Researcher: The target is a VRR-NUC domain-containing protein from Bacteroidota, possibly just one domain of it.

Target sequence: MKSLEGKLQTECFKWFRYAYPKYKKLFYAIPNGGSRNKIEAKNLKLQGVVPGVSDTCLAVPRNGYHGLYIEFKYGKNDLSDDQEEFLDEVKKQGYATAVVWTFDEFEKVITEYLK

Starting nanobody, numbered sequentially along the chain: QVQLVESGGGSVQAGGSLRLSCAASGSTLSKYNMAWFRQAPGKGREGVAVIGKGPAYADAVKGRFTISQDNAKNTLYLQMNSLKPEDTAMYYCAAIDEYRYNILTLNASLYDYWGQGTQVTVSS

Modelled complex:
Amino acid sequence: MKSLEGKLQTECFKWFRYAYPKYKKLFYAIPNGGSRNKIEAKNLKLQGVVPGVSDTCLAVPRNGYHGLYIEFKYGKNDLSDDQEEFLDEVKKQGYATAVVWTFDEFEKVITEYLK
Amino acid sequence: QVQLVESGGGSVQAGGSLRLSCAASGSTLSKYNMAWFRQAPGKGREGVAVIGKGPAYADAVKGRFTISQDNAKNTLYLQMNSLKPEDTAMYYCAAIDEYRYNILTLNASLYDYWGQGTQVTVSS
Repeated sequence: MKSLEGKLQTECFKWFRYAYPKYKKLFYAIPNGGSRNKIEAKNLKLQGVVPGVSDTCLAVPRNGYHGLYIEFKYGKNDLSDDQEEFLDEVKKQGYATAVVWTFDEFEKVITEYLK
Repeated sequence: QVQLVESGGGSVQAGGSLRLSCAASGSTLSKYNMAWFRQAPGKGREGVAVIGKGPAYADAVKGRFTISQDNAKNTLYLQMNSLKPEDTAMYYCAAIDEYRYNILTLNASLYDYWGQGTQVTVSS
């Protein structure tokens, strides 16, 4: 069963692919774990999964930024410490970042970024 | 939740200067990207200047207006020099939480917090 954040993310990807087909392969999800057992969780960490990495990346540079990381939230959920730390680190590296709670917020962020 | 109150508007002849202030309460300005917008009668709200890591300006005001911020006084400023009749508008202070969107933008739709505005009238 998809979470409410997962449903929001799905809706946003459907819209993005329809609105910006030329960037379809450049806007992608970053799966951050989701373990079926302890062996799989350990292997994913050894394979480079990092806590707090944002849900998605748009690998299109704009206005001096190298790309855009977007974290999806739903309702009253907010950034974890790991998520906040990751966003701060990529800002230092010249990336744009956004945190969105709704489709309308996502649409505004993408439209502004890709002008 | 930040509250914003503008002041410093008024009437001035073309070529004159005004300094607008935006006093913030309820939160510190350092947590936000801050901007000035304006709306002339019969027109949409347009971006004037934004400040975050550094300032950015609309083309129409570059070289004439300066945005600045005094974190100790929790106040945003807009110094307006060489005023033209075309600068006549209601001027608004606006804020967006930096963690929600870290890019400097003059797109009003991305700003969450707004003041009530201060009128600037420039006569020829």

Modeller: Every structure and binding outcome here is predicted by computation, not measured.

Researcher: What does Y99F/R100M/N102E do in the binder's CDR3?

Modeller: Predicted binding is much weaker, with no reliable pose. Originally, Tyr99 rests on target Glu84. Arg100 lies against target Trp101 and forms a salt bridge with Glu105. Asn102 hydrogen-bonds to the target backbone at Tyr95 and Thr97. Losing these polar side-chain interactions may matter, but the substitutions can't be separated.

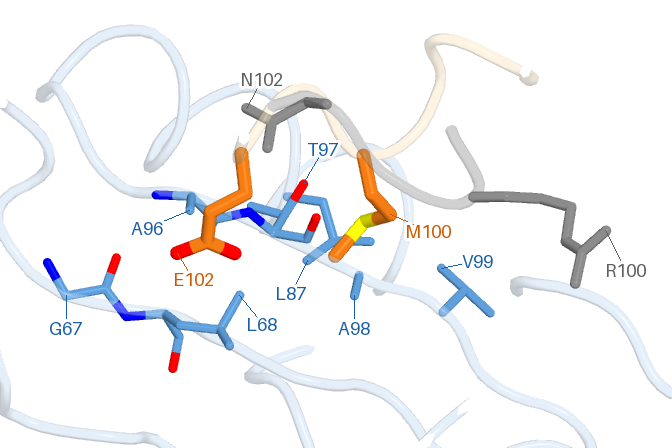
N102E and R100M overlaid on the earlier pose near target Ala96, Thr97 and Val99, with old side chains gray, new ones orange and target residues blue. These views use one predicted model apiece and draw its polar contacts as dashes; the text goes by what most predictions agree on, which may be fewer bonds.

Researcher: And R100E/N102R/S109D?

Modeller: This mutant is predicted to be very harmful, and its placement is uncertain. Binder position 100 turns negative where it paired with target Glu105, while Arg102 brings positive charge where asparagine touched target Lys91. Either could cause repulsion. Ser109, which lay against target Lys108, changes too.

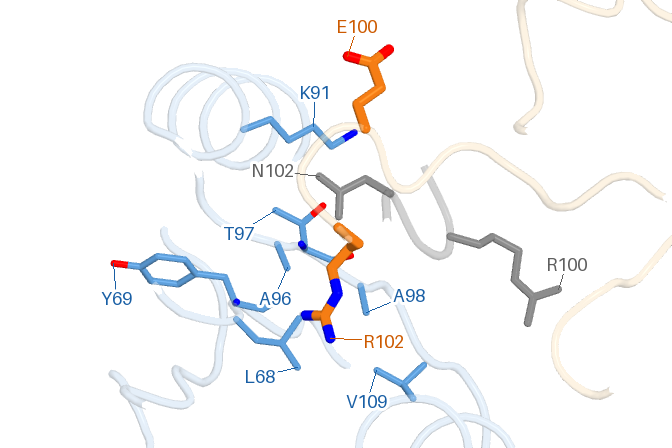
N102R and R100E overlaid on the earlier pose near target Lys91, Ala96 and Thr97.

Researcher: How about E98R/N102D/L110A?

Modeller: It is predicted to diminish binding sharply, leaving no dependable pose. The binder's Glu98 only grazed target Lys91, which arginine might repel. Aspartate lacks Asn102's side-chain hydrogen-bond donor, and alanine removes most of the surface Leu110 laid against target Lys108 and Glu112.

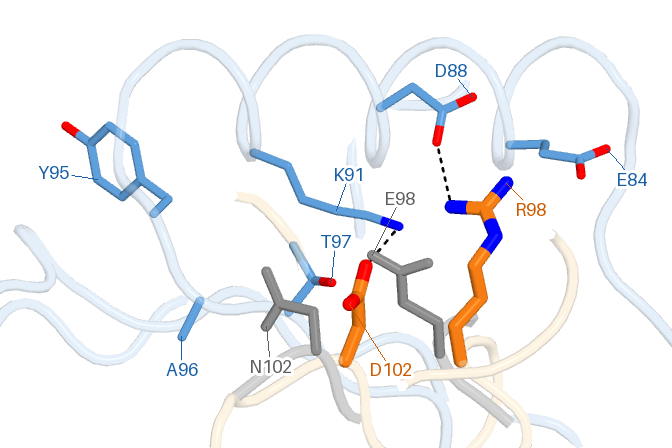
N102D and E98R near target Asp88, Lys91 and Tyr95.

Researcher: What happens with N107R/S109H/L110Q?

Modeller: Predicted binding drops greatly, and the arrangement is unresolved. In the reference, still the starting design, these binder residues meet a target helix: Asn107 hydrogen-bonds to Glu112, Ser109 touches Lys108, and Leu110 covers both. Added bulk or lost hydrophobic contact could be responsible.

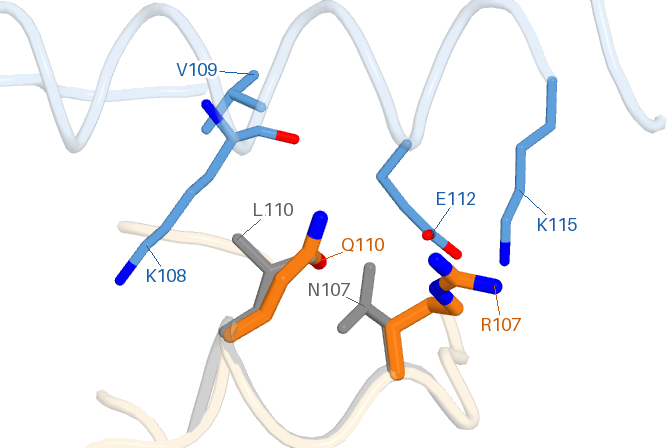
L110Q and N107R overlaid on the earlier pose near target Lys108, Val109 and Glu112.

Researcher: What about T105H alone?

Modeller: That is predicted to be severely harmful, with no trustworthy pose. The binder's Thr105 both nestles against target Glu112 and hydrogen-bonds to it. Histidine can also donate a hydrogen bond, but its larger ring probably can't reproduce that close fit.

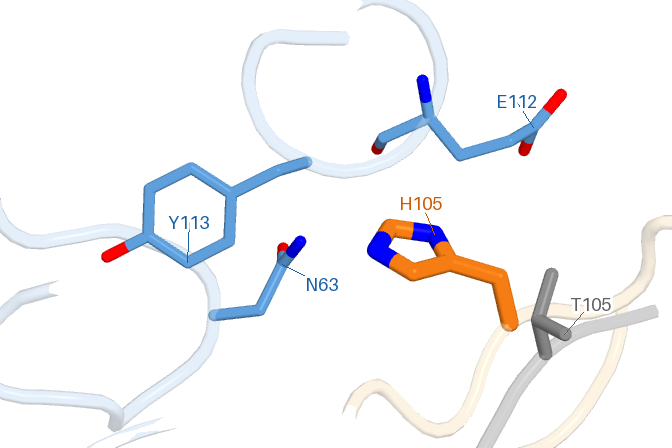
T105H near target Asn63, Glu112 and Tyr113.

Researcher: And Y101D/I103L?

Modeller: Predicted binding is far weaker, again without a settled pose. The binder's Tyr101 lay against target Val109 and Glu112, and Ile103 against Tyr65, Ala96 and Tyr113. I suspect the aspartate more, since it puts negative charge by a valine and a glutamate, though this pair doesn't isolate it.

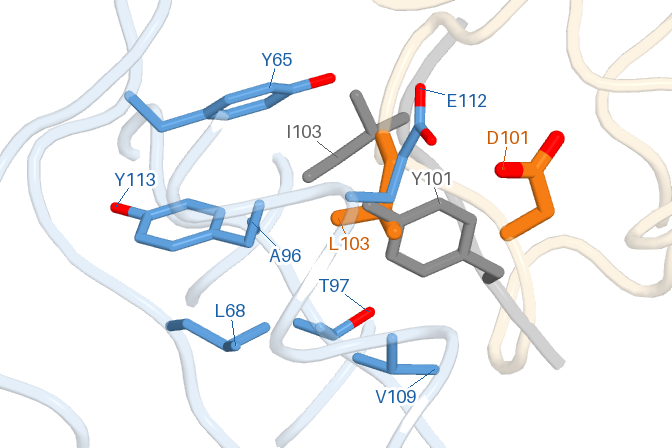
I103L and Y101D near target Tyr65, Val109, Glu112 and Tyr113.

Researcher: What does L110F do?

Modeller: It is predicted to boost binding and becomes the reference. Phenylalanine keeps leucine's contacts with target Lys108 and Glu112 and adds Val109, so the broader ring probably covers the helix better. Elsewhere, binder Tyr99 gains a hydrogen bond to target Asp78, and Leu104's backbone gains one to Tyr65, while Ser109 stops packing against Lys108.

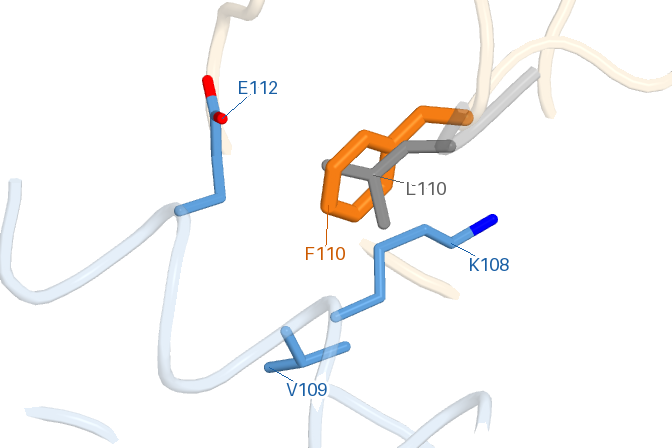
L110F beside target Lys108, Val109 and Glu112.

Researcher: With Phe110 in place, what about Y99K?

Modeller: Predicted binding is stronger, so Lys99 joins the reference. Tyrosine hydrogen-bonded to target Asp78 and the Leu79 backbone, and touched Leu79 and Glu84. Lysine keeps only Glu84 as a partner but adds a salt bridge to it. A positive charge plausibly suits this acidic patch.

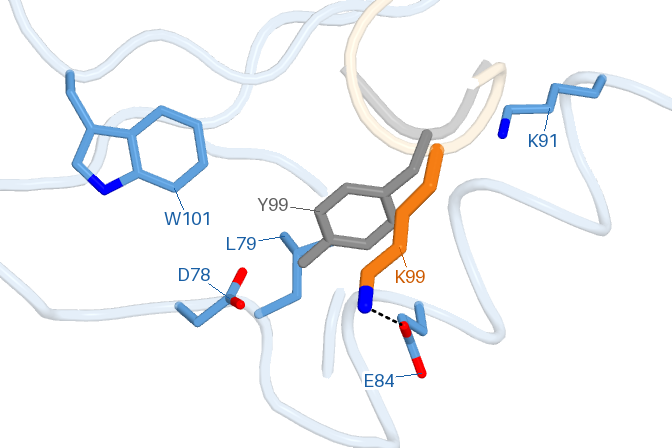
Y99K near target Asp78, Leu79 and Glu84.

Researcher: How does K53Y/L106Y/S109Q fare?

Modeller: It is predicted to be harmful. In the binder's CDR2, Lys53 leaned on target Tyr65, and Leu106 in CDR3 brushed Glu112; neither tyrosine finds a lasting partner. Gln109 merely skims target Lys108, where Ser109 made a backbone hydrogen bond. Any of these losses may contribute.

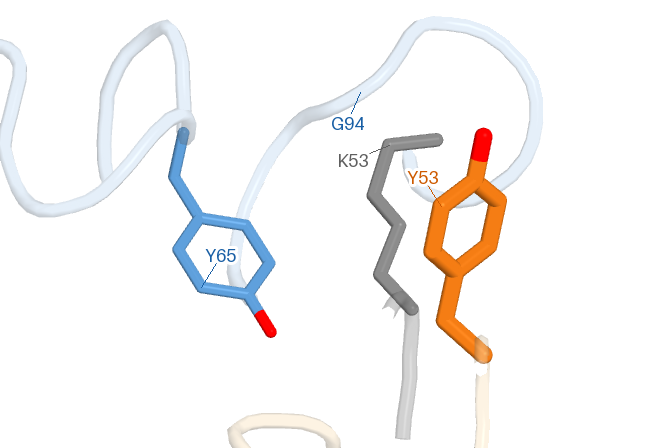
K53Y near target Tyr65 and Gly94.

Researcher: And K53T/I103W?

Modeller: This pair is predicted to diminish binding greatly. Binder Thr53 hardly reaches target Tyr65. Trp103 trades isoleucine's contact with target Glu112 for Tyr65, Ala96 and Val109, while binder Asn107 settles against Glu112. The contacts don't explain the drop, though tryptophan may be too bulky.

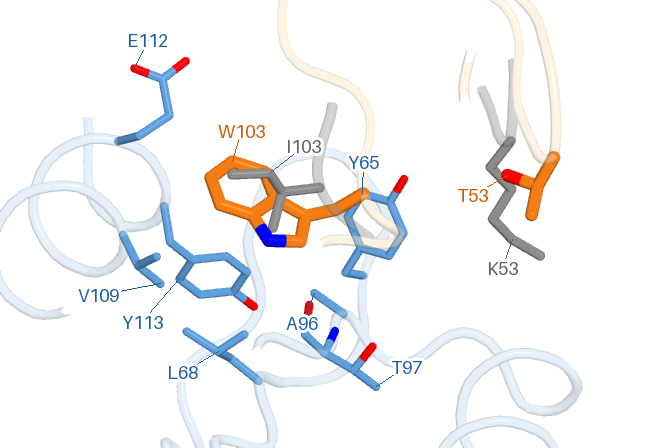
I103W and K53T near target Tyr65, Ala96, Val109 and Glu112.

Researcher: What about Y101K?

Modeller: Predicted binding is much weaker, and no convincing pose emerges. The reference's Tyr101 sits on target Ala98 and Val109, both nonpolar. Together with the earlier aspartate mutant, this suggests that the spot tolerates neither charge well.

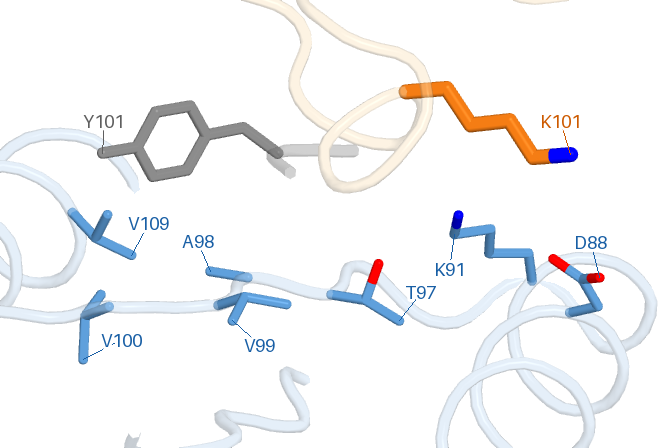
Y101K overlaid on the earlier pose near target Ala98 and Val109.

Researcher: What comes of K53G/L106R?

Modeller: It is predicted to be harmless, without a gain, so the reference stays. Neither new residue holds onto the target, but binder Ile103 picks up target Val109 and Leu104 picks up Tyr65. The old contacts, Lys53 with Tyr65 and Leu106 faintly with Glu112, seem dispensable.

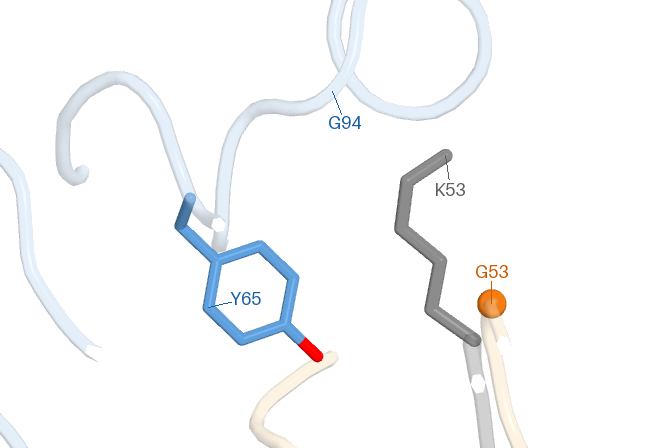
K53G near target Tyr65 and Gly94.

Researcher: And K53P/K99V/Y101L?

Modeller: Predicted binding is about unchanged, and the mutant isn't kept. Binder Pro53 still touches target Tyr65, Val99 touches Glu84 without the salt bridge, and Leu101 keeps Ala98 but loses Val109. Binder Arg100 gains contact with target Trp101, while Glu98 approaches the like-charged Asp88. Gains and losses may cancel.

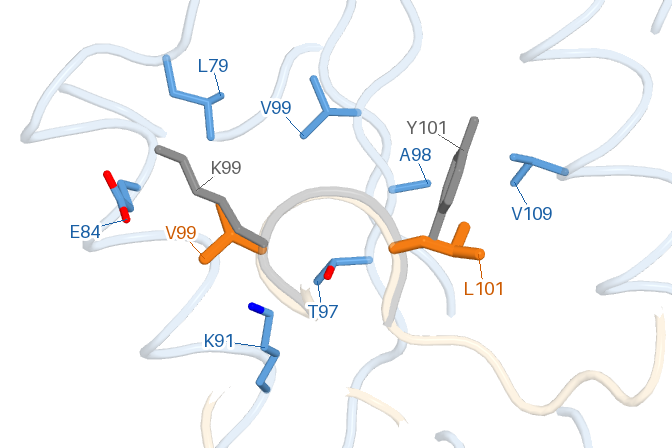
K99V and Y101L near target Glu84, Ala98 and Val109.

Researcher: What does I103D do?

Modeller: It is predicted to be very harmful. Isoleucine lay against target Glu112, whereas aspartate touches Tyr65. Binder Tyr101 also gives up target Ala98 and meets Glu112. A carboxylate is probably a poor match for a largely hydrophobic site bordered by a glutamate.

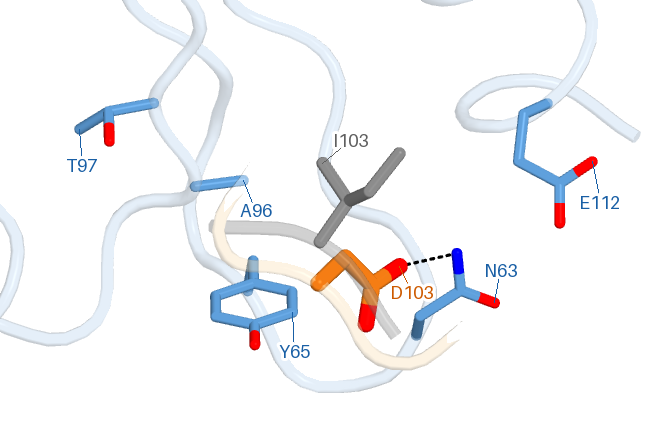
I103D near target Tyr65, Ala96 and Glu112.

Researcher: How about Y101L/I103L?

Modeller: Together they are predicted to be helpful, and both enter the reference. Binder Leu101 keeps target Ala98 and releases Val109. Leu103 retains Glu112 and adds Tyr65 and Tyr113, and binder Arg100 comes to rest on target Trp101. Leucine's branching may fit those aromatic rings better, but neither substitution appears alone. The result does make aspartate the likelier problem in Y101D/I103L.

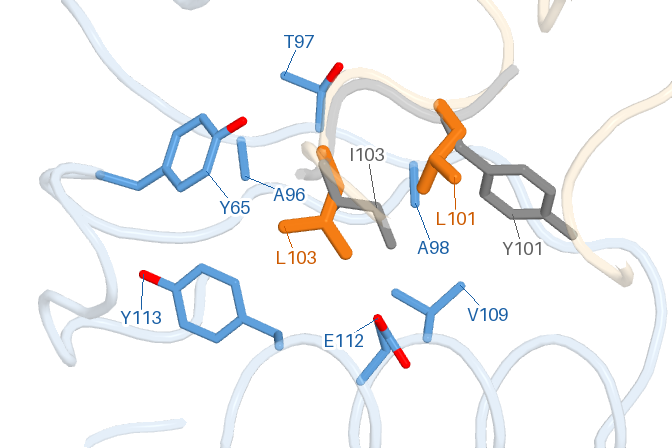
I103L and Y101L near target Tyr65, Ala98, Glu112 and Tyr113.

Researcher: And N102K?

Modeller: That is predicted to be harmless but no improvement, so Asn102 stays. Lysine loses the hydrogen bond to target Tyr95's backbone, yet keeps the Lys91 contact and the main-chain pairing with Thr97. Binder Glu98 exchanges its salt bridge with Lys91 for a backbone hydrogen bond. Asparagine thus seems replaceable, which cautions against blaming position 102 alone for the early triple mutants.

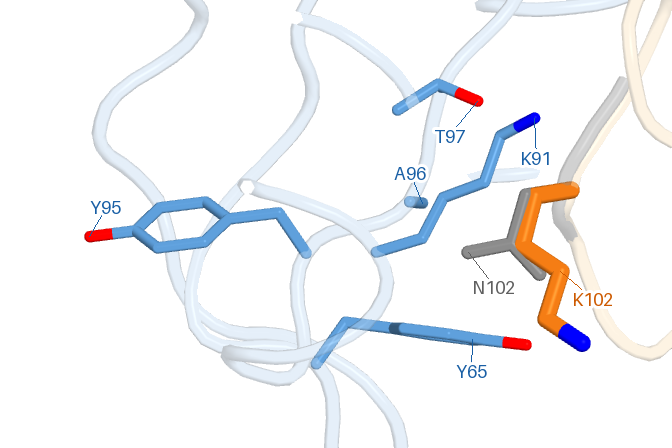
N102K near target Lys91, Tyr95 and Thr97.

Researcher: What about K53Y/P55T/E98L?

Modeller: Predicted binding is stronger, and all three are kept. Binder Lys53 only grazed target Gly94, whereas Tyr53 lies against Lys91. Position 55, also in CDR2, makes no stable contact either way. Leu98 replaces glutamate's packing and salt bridge with Lys91 by a backbone hydrogen bond, and removes a negative charge near target Asp88. Relieved repulsion may help, but the credit can't be divided. K53Y found no partner in an earlier mutant, so its role seems to depend on context.

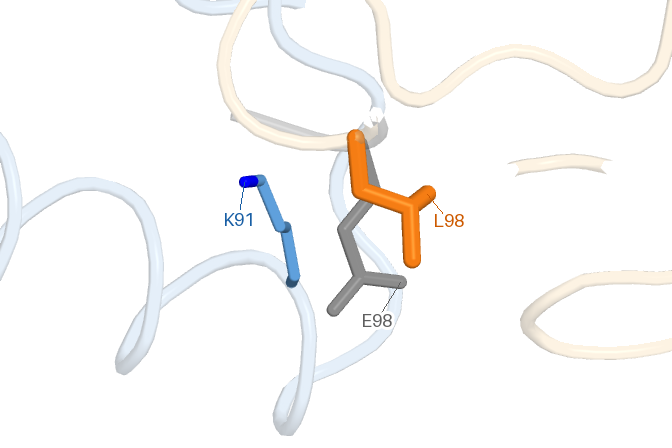
E98L beside target Lys91.

Researcher: Which design is best overall?

Modeller: This one, K53Y/P55T/E98L/Y99K/Y101L/I103L/L110F. Its predicted binding is far stronger than the starting design's, and its interface is modelled with confidence.

Final sequence: QVQLVESGGGSVQAGGSLRLSCAASGSTLSKYNMAWFRQAPGKGREGVAVIGYGTAYADAVKGRFTISQDNAKNTLYLQMNSLKPEDTAMYYCAAIDLKRLNLLTLNASFYDYWGQGTQVTVSS

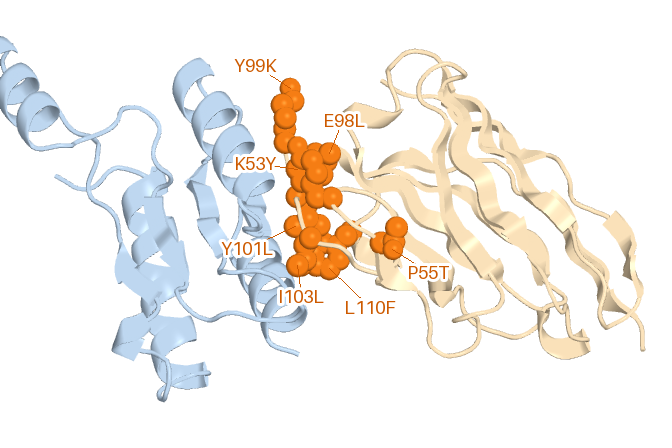
The whole final complex, with the target pale blue, the binder pale orange and side chains that differ from the start as orange spheres.

Researcher: So what does this target want from a binder?

Modeller: The predictions favor a CDR3 whose backbone, at Arg100 and Asn102, pairs with the target strand at Val99 and Thr97. Beside that pairing they favor moderately sized hydrophobic side chains: binder Leu101 on target Ala98, and Leu103 against Tyr65, Glu112 and Tyr113.

Along the target helix, they favor binder Phe110 covering Lys108, Val109 and Glu112, with small polar residues alongside: Thr105 and Asn107 hydrogen-bonding to Glu112, and Ser109 to Lys108. Binder Lys99 suits target Glu84, though its salt bridge may not be essential. Tyr53 and Leu98 around target Lys91 are supported only as part of a group, and binder position 106 looks permissive.

The clearest things to avoid in the binder, from single substitutions, are lysine at 101, aspartate at 103 and histidine at 105. Combined mutants also argue, less firmly, against aspartate at 101, tryptophan at 103 and replacing Arg100.